# Side-chain replacements in a minibinder against prolyl-tRNA synthetase

A phenylalanine on a strand of prolyl-tRNA synthetase presented a broad aromatic face at the site studied here. The site also included helix-borne isoleucines and several loops that mixed charged and nonpolar residues. Replacements were tried in an 84-residue helical minibinder, and each candidate was built from and compared with the incumbent, the best design up to that point. All structures and binding effects described here were predicted by computer, and none was measured at the bench.

Target sequence: MEENEKKIQDVLAKLDERQINYEMQRHPAVDRIDQIADLNLIHPETAAKNLFLRDDKHQHYYLVSIMPQKRVDLKAFRKEIGARHLSFASAEDMEKYLALRPGSVTPMGALNDTEHQVQVYLDQDFQGGLIGVHANANTATVWLDADVLSAFLTEYGCRVAYAAI

Starting binder: MSRGELTFEEAVRILRELARKYDREILRKIYELAKREPYSRREMKRLRKLFDKGMQLFDFKDKQKLRVILRFLERRYERYMRRQ

The predicted pose of the binder on its target:
């Protein structure tokens, strides 16, 4: 709880320091299925699904944000970006490279990748529009212009590109 | 059933629906493992790892369903182990 709030505030502080316009929603965890119907995101159509992937040699790591309605084809995606065979990175990898827990994967985790080992890919369908991503905890989401998010991460030294996904 | 309390049968039904909706091998593995009860310590550990990997495939509300179900299965497993 307190750890999540610190992570959220760190993300918001960086955005505020750069005077970036964003919309933020808090959505605390619920304990019952019947509480889920009332958890309505303010922009659900642009709340990205985020995958943390690694190649078959565990040498290259990818953080991929896709439109929520899409299903990713990892074989097609690896061909698009010229990568080896891809699989999901482990929870240990998430902590090591992104300082994130499972369920909290977000491109904002790249801010914690101080050695810049992770390549971020944003679905090109976000280009020119809004993207919603967790603020490094699964209890808050920020929405901002995707081009602004890409520039923001790049300013922090993150490796970022758009891709066809 | 009282509002909000999950049963084991309901949890398994929701997992089956998620496995069909997303049509992914990892989600089918979660469903097949979870529908059998009780779990051994090894099986519960494997189930948690599969949940961790599968979490990335869900949209926001389905992710919340998965979290609630995982906590339910964990509490059920803990309760079962205390009776042993």
């Amino acid at each position: 709880m307190e750890e999540n709030e610190k992570k959220i505030q760190d993300v918001l502080a960086k955005l505020d320091e750069r005077q970036i316009n964003y919309e933020m929603q808090r959505h605390p965890a619920v304990d019952r299925i019947d509480q889920i119907a009332d958890l309505n995101l303010i922009h659900p159509e642009t709340a990205a699904k985020n995958l943390f992937l690694r190649d078959d040699k565990h040498q290259h790591y990818y953080l991929v944000s896709i439109m929520p309605q899409k299903r990713v084809d990892l074989k097609a995606f690896r061909k698009e970006i010229g990568a080896r065979h891809l699989s999901f990175a482990s929870a240990e990898d998430m902590e090591k490279y992104l300082a994130l827990r499972p369920g909290s994967v977000t491109p904002m985790g790249a801010l914690n990748d101080t050695e810049h080992q992770v390549q971020v890919y944003l679905d090109q369908d976000f280009q020119g529009g809004l993207i919603g991503v967790h603020a490094n905890a699964n209890t808050a989401t920020v929405w901002l212009d995707a081009d602004v998010l890409s520039a923001f991460l790049t300013e922090y030294g993150c490796r970022v590109a758009y891709a066809a996904i | 059933m009282s509002r909000g309390e999950l049963t084991f049968e309901e949890a398994v039904r929701i997992l089956r629906e998620l496995a069909r909706k997303y049509d992914r091998e990892i989600l089918r593995k979660i469903y097949e493992l979870a529908k059998r009860e009780p779990y051994s310590r090894r099986e519960m550990k494997r189930l948690r790892k599969l949940f961790d990997k599968g979490m990335q495939l869900f949209d926001f509300k389905d992710k919340q369903k998965l979290r609630v179900i995982l906590r339910f299965l964990e509490r059920r497993y803990e309760r079962y182990m205390r009776r042993q």

## 1. Phe60 to Ile and Lys61 to Phe

The first candidate changed two neighbors in the binder's fourth helix. Phe60 had rested against target His27, Leu39 and Leu41. Lys61 had lain along target Ile36 and Asn40, hydrogen bonding to Asn40 and the backbone of Ala37.

The candidate ranked far lower than the starting design, and no reliable bound arrangement emerged. Losing an aromatic face and a hydrogen bond donor together probably undermined the helix's fit, though the two effects could not be separated.

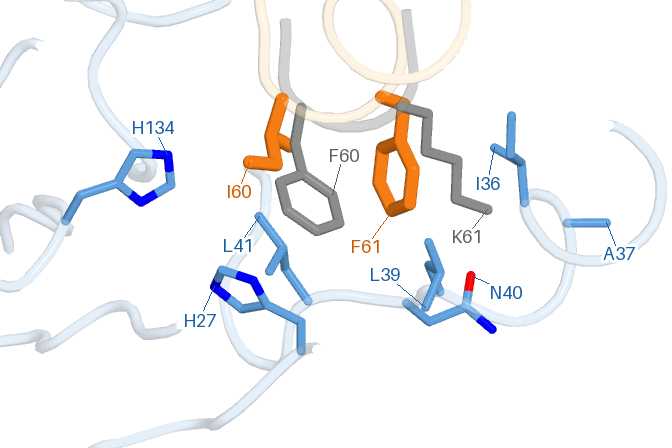
Phe60 to Ile and Lys61 to Phe, overlaid on the incumbent's pose near target His27, Ile36, Leu39 and Asn40, with old side chains gray, new ones orange and target residues blue. These views use one predicted model apiece and draw its polar contacts as dashes; some don't hold up in repeat predictions, and the text doesn't count them.

## 2. Met55 to Asn and Gln56 to Leu

In the binder's third helix, Met55 had touched target Gly103. Gln56 had nestled among target Leu51, Phe88 and Val105 while hydrogen bonding to the backbone of target Phe52.

Replacing both was expected to reduce affinity sharply, and the binder could not be placed with confidence. Leucine suits nonpolar surroundings but cannot make glutamine's hydrogen bond. That loss may have mattered, as may the shorter, polar residue at position 55.

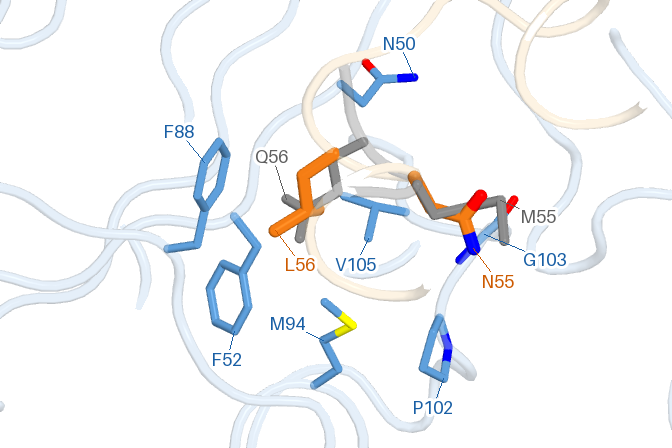
Met55 to Asn and Gln56 to Leu, overlaid on the incumbent's pose near target Phe52, Phe88, Gly103 and Val105.

## 3. Gln56 to Tyr

This time only binder Gln56 changed, the residue that had reached past target Leu51, Phe88 and Val105 to the strand backbone.

Tyrosine was computed to be strongly unfavorable, with no trustworthy pose. Its ring was probably too bulky for the space and unable to reproduce the amide's hydrogen bond. A change at position 56 was thus enough on its own to upset the modelled interface.

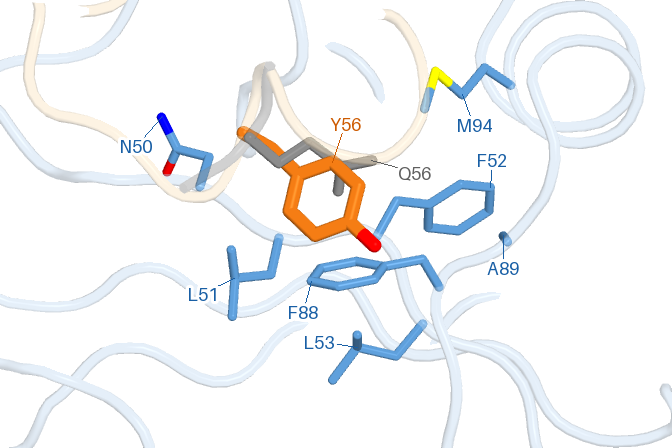
Gln56 to Tyr, overlaid on the incumbent's pose near target Leu51, Phe52 and Phe88.

## 4. Arg24 to Glu

From a binder loop, Arg24 had hydrogen bonded to the backbone of target Val72, with its positive charge close to that of target Arg71.

The candidate ranked higher and became the incumbent. Glu24 only grazed target Arg71, so relief of repulsion seemed a likelier cause than a strong new attraction. Elsewhere, binder Leu6 met target Ile33, binder Ile26 met target Phe88, and binder Lys53 came near the like-charged target Arg54.

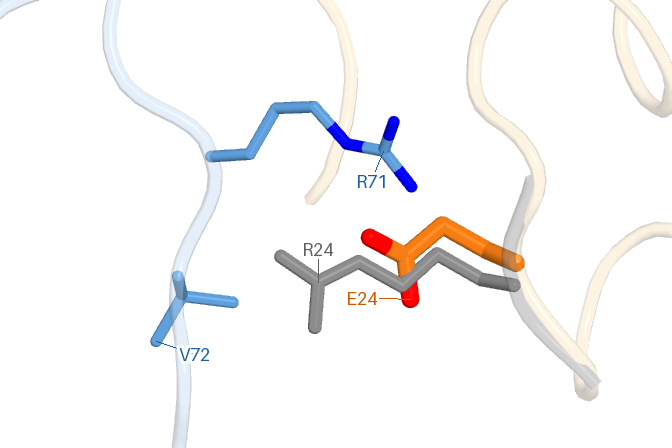
Arg24 to Glu beside target Arg71 and Val72.

## 5. Tyr22 to Glu and Phe58 to Asp

Tyr22, in the binder's first helix, had made a hydrogen bond to target Arg71 through its backbone. Phe58, in a binder loop, had merely brushed target Lys49.

A large loss of affinity was expected, and no dependable complex was obtained. The sparse earlier contacts did not explain this. The two rings may have supported the binder's own fold, a role poorly suited to acidic side chains.

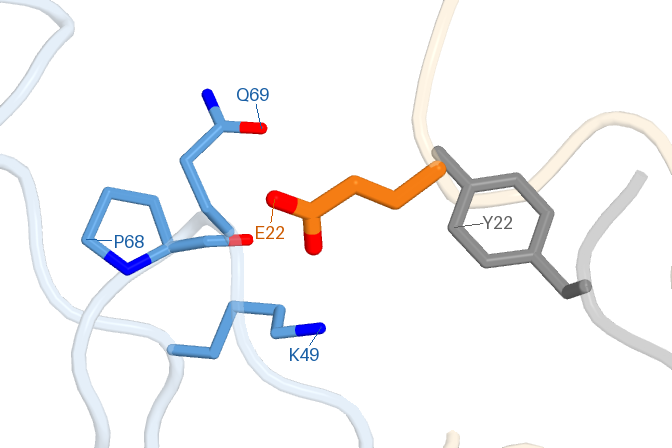
Tyr22 to Glu, overlaid on the incumbent's pose with target Lys49, Pro68 and Gln69.

## 6. Asp52 to Glu

Asp52, in the binder's third helix, had sat against target Pro102. Glutamate kept its charge and added one carbon.

This candidate ranked lower than the incumbent. Glu52 still touched the proline, but binder Met55 lost contact with target Gly103, and binder Lys63 lost its hydrogen bond to target His134. The longer acid may have nudged these residues out of position, illustrating how a conservative replacement can act beyond its own contacts.

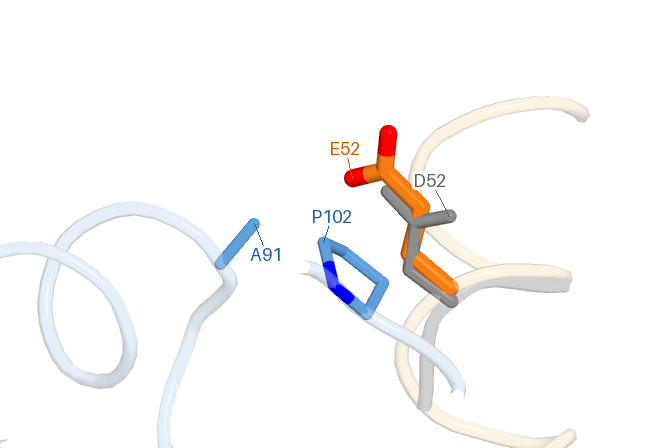
Asp52 to Glu beside target Ala91 and Pro102.

## 7. Arg67 to His

On the binder's fourth helix, Arg67 had made only glancing contact with target Gly103 and Asn138.

Histidine was computed to be roughly neutral, so the incumbent stayed. The new ring skimmed the same residues and target Pro102. Apparently neither side chain engaged these loops closely enough to matter.

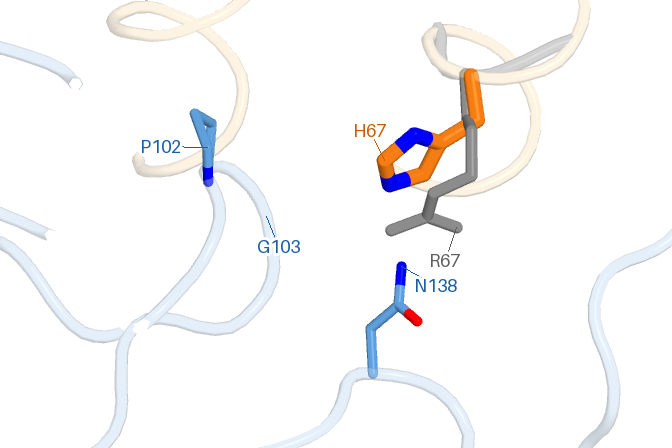
Arg67 to His near target Pro102, Gly103 and Asn138.

## 8. Leu6 to Ala and Asp59 to Trp

Both replacements fell in binder loops. Leu6 had leaned on target Ile33, while Asp59 had only just reached target Lys49.

The pair ranked far lower and gave no convincing pose. Alanine would have covered less of the isoleucine, and tryptophan put a large ring where a small acid had faced a positive charge. Either could have caused the decline.

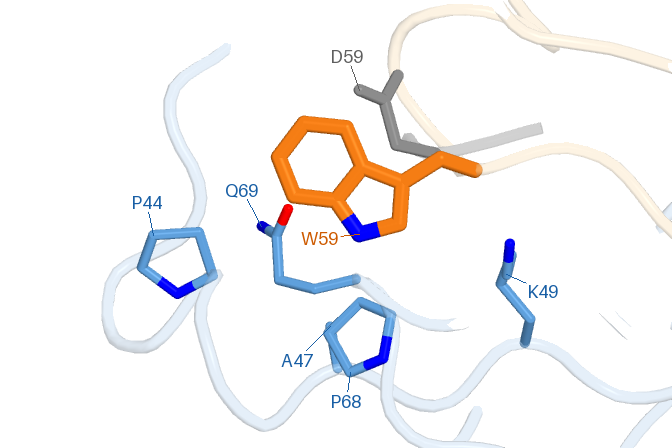
Asp59 to Trp, overlaid on the incumbent's pose near target Pro44, Ala47, Lys49 and Pro68.

## 9. Asp52 to Tyr and Lys53 to Gln

In the third helix, binder Asp52 had contacted target Pro102. Binder Lys53 had lain against target Phe88, close to the positive charge of target Arg54.

Together the replacements were expected to enhance affinity, and both were carried forward. Tyr52 covered target Pro102 and Gly103, while Gln53 kept the Phe88 contact without the like-charge pairing. Aromatic packing on proline and reduced repulsion were both plausible contributors.

Binder Leu57 also gained a contact with target Val72. However, binder Asp23 lost its salt bridge to target Arg71, and binder Ile26 and Met55 drew away from target Phe88 and Gly103, respectively.

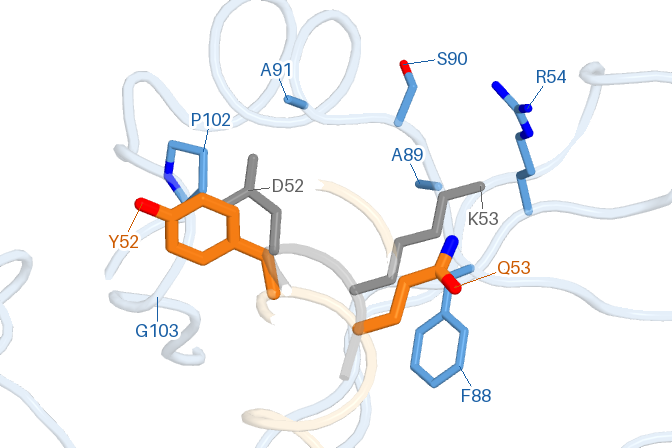
Asp52 to Tyr and Lys53 to Gln among target Arg54, Phe88, Pro102 and Gly103.

## 10. Phe58 to Val and Arg67 to Met

Neither binder residue had been closely engaged: Phe58 had lightly touched target Lys49, and Arg67 had done the same at target Asn138.

The combination was computed to be favorable and became the new incumbent. Val58 remained peripheral, whereas Met67 settled against Asn138. Binder Phe60 gained contact with target His134, and binder Tyr52 exchanged target Gly103 for Ala91. A flexible, uncharged methionine may have let the fourth helix sit more snugly, but the smaller loop residue could also have helped.

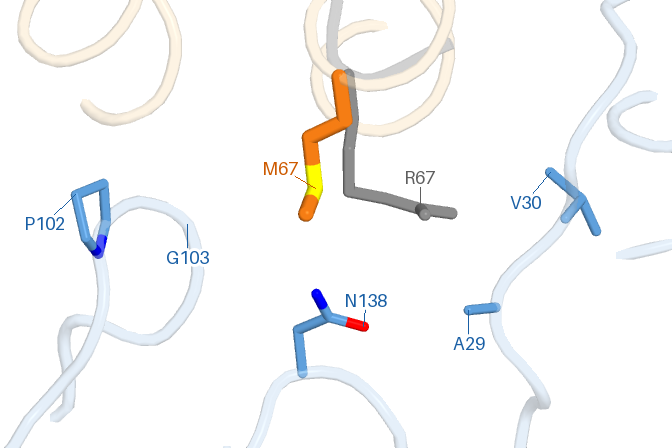
Arg67 to Met near target Val30, Gly103 and Asn138.

## 11. Met67 to Gln and Val68 to Ile

Binder Met67 had rested on target Asn138, and its helix neighbor Val68 had fitted against target Val30, Asp31, Arg32 and Ile33.

The candidate ranked about level with the incumbent and was not kept. Gln67 hydrogen bonded to Asn138, and Ile68 added target Ile36 to valine's contacts, while binder Leu6 lost touch with target Ile33. The gains and losses may simply have balanced.

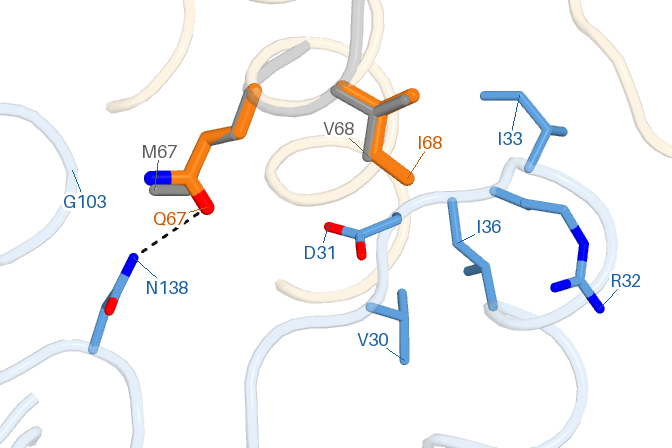
Met67 to Gln and Val68 to Ile near target Val30, Ile33, Ile36 and Asn138.

## 12. Val68 to Asp

Here an acid of similar size replaced binder Val68, which had covered the target stretch from Val30 to Ile33.

The replacement was expected to reduce affinity. Asp68 kept only faint contact with target Asp31, Arg32 and Ile33. A carboxylate is costly to remove from water, and it probably suited neither the nonpolar patch nor the nearby Asp31.

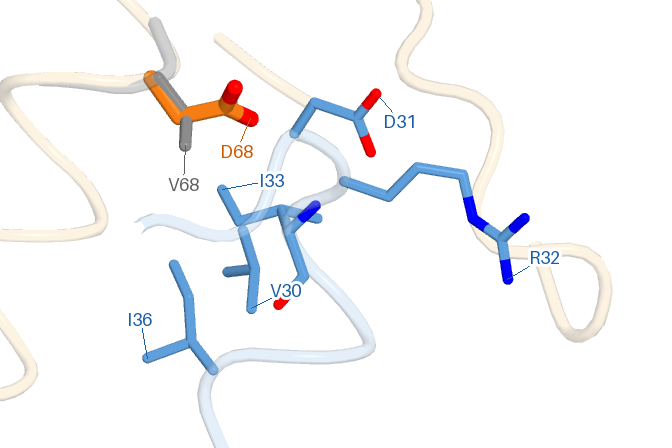
Val68 to Asp beside target Val30, Asp31, Arg32 and Ile33.

## 13. Glu24 to Gln

By this stage, binder Glu24 lay against target Arg71 and formed a salt bridge with it. Glutamine offered a similar shape without the charge.

Predicted affinity was essentially unchanged, and Glu24 stayed. Gln24 still contacted the arginine and hydrogen bonded to the backbone of target Val72. This supported the inference from candidate 4 that avoiding a positive charge mattered more than supplying a negative one.

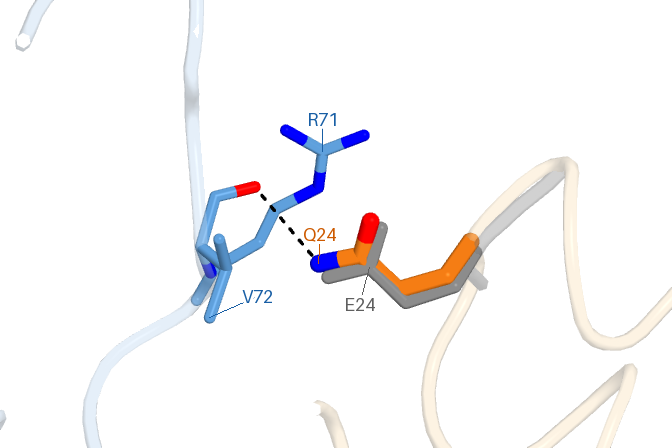
Glu24 to Gln beside target Arg71 and Val72.

## 14. Gln64 to Ser and Val68 to Arg

These binder residues sat one helical turn apart. Gln64 had contacted target Ile36 and Leu39, and Val68 had spanned target Val30 through Ile33.

The pair was computed to be highly unfavorable. Ser64 touched target Val30 and Ile36 but not Leu39. Arg68 engaged only target Asp31, hydrogen bonding to its backbone. Binder Leu6 left target Ile33, and binder Lys63 lost its hydrogen bonds to target His134 and the Gly103 backbone. The long, charged arginine probably fitted poorly in valine's place, although serine may have shared responsibility.

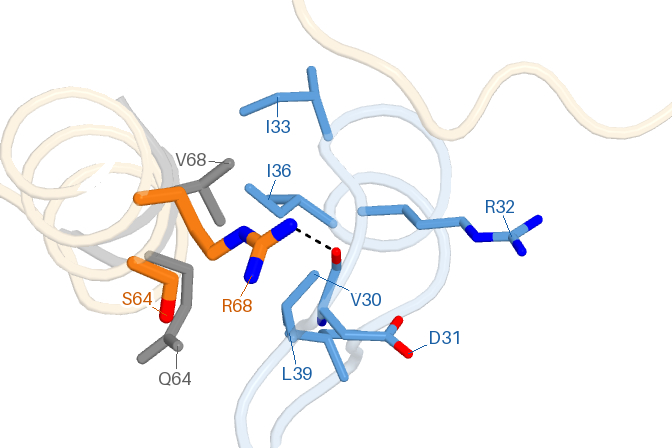
Gln64 to Ser and Val68 to Arg near target Val30, Asp31, Ile33, Ile36 and Leu39.

## 15. Leu57 to Ile and Ile69 to Met

Leu57, in the binder's third helix, had touched target Phe88 and made a backbone hydrogen bond to target Lys49. Ile69, in the fourth, had pressed against target Ile33.

The ranking hardly moved, leaving the incumbent in place. Ile57 preserved both interactions, while Met69 loosened its contact. Binder Asp23 regained its salt bridge to target Arg71, and binder Met67 reached target Gly103, perhaps offsetting that loss.

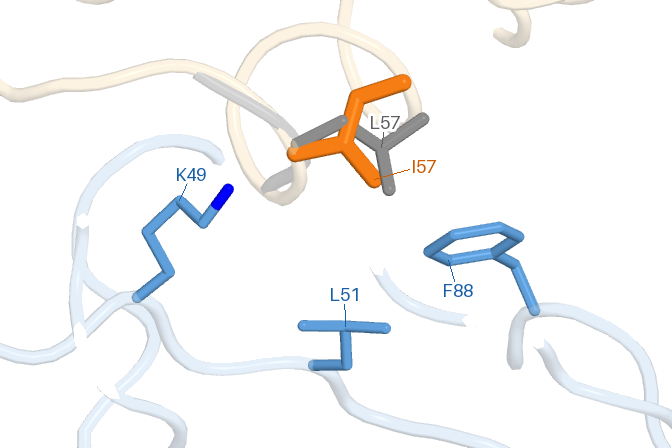
Leu57 to Ile near target Lys49, Leu51 and Phe88.

## 16. Gly4 to Trp and Arg71 to Tyr

Gly4, in the binder's opening loop, had scarcely reached target Arg32 and Asp34. The binder's own Arg71, in its fourth helix, had formed a salt bridge with target Asp31.

This candidate ranked much lower. Trp4 lay against Arg32 and Asp34, but Tyr71 found no stable partner. Binder Gln56 and Met67 lost their respective contacts with target Val105 and Asn138, although binder Asp23 paired with target Arg71 and binder Lys61 reached target Leu39. Losing the Asp31 salt bridge was a plausible cause, as was distortion of the loop by tryptophan.

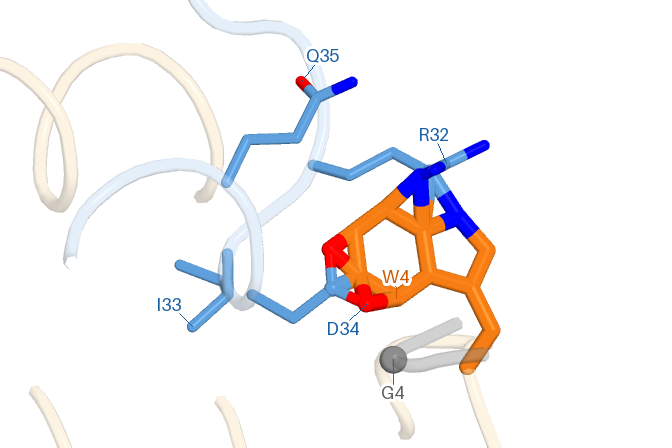
Gly4 to Trp near target Arg32, Ile33 and Asp34.

## The resulting design and what the target favored

Candidate 10 was the best overall and ranked far higher than the start, with a confidently predicted interface. It carried Arg24 to Glu, Asp52 to Tyr, Lys53 to Gln, Phe58 to Val and Arg67 to Met.

Final binder: MSRGELTFEEAVRILRELARKYDEEILRKIYELAKREPYSRREMKRLRKLFYQGMQLVDFKDKQKLMVILRFLERRYERYMRRQ

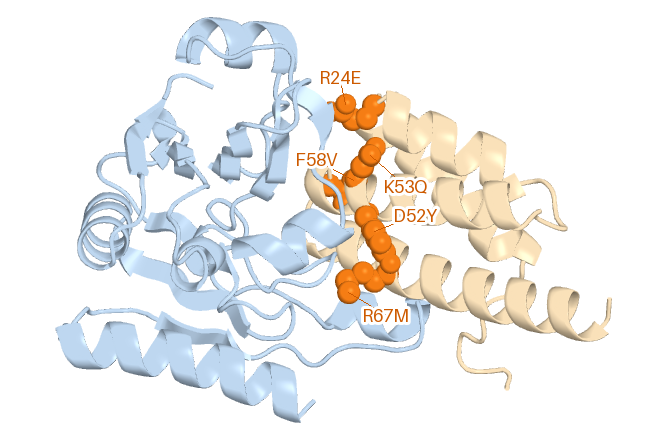
The whole final complex, with the target pale blue, the binder pale orange and side chains that differed from the start as orange spheres.

The binder's third and fourth helices carried most of the modelled interface. The predictions favored keeping Gln56, which combined packing beside target Phe88 with a hydrogen bond to the strand backbone, and keeping the pair of aromatic Phe60 and hydrogen-bonding Lys61. Position 68 suited a compact nonpolar residue, valine or isoleucine, against the target patch around Ile33. Binder Lys63, Gln64 and Arg71 supplied further contacts, though none was tested alone.

Around this core, the predictions favored glutamate or glutamine at binder position 24, Tyr52 together with Gln53, and Val58 together with Met67. They argued against positive charge beside target Arg71 and possibly target Arg54, and against a bulky ring at binder position 56, a longer acid at 52 or a charge at 68. They also counseled caution at the interface's edge, where drastic paired replacements were expected to cost much affinity despite the modest contacts involved.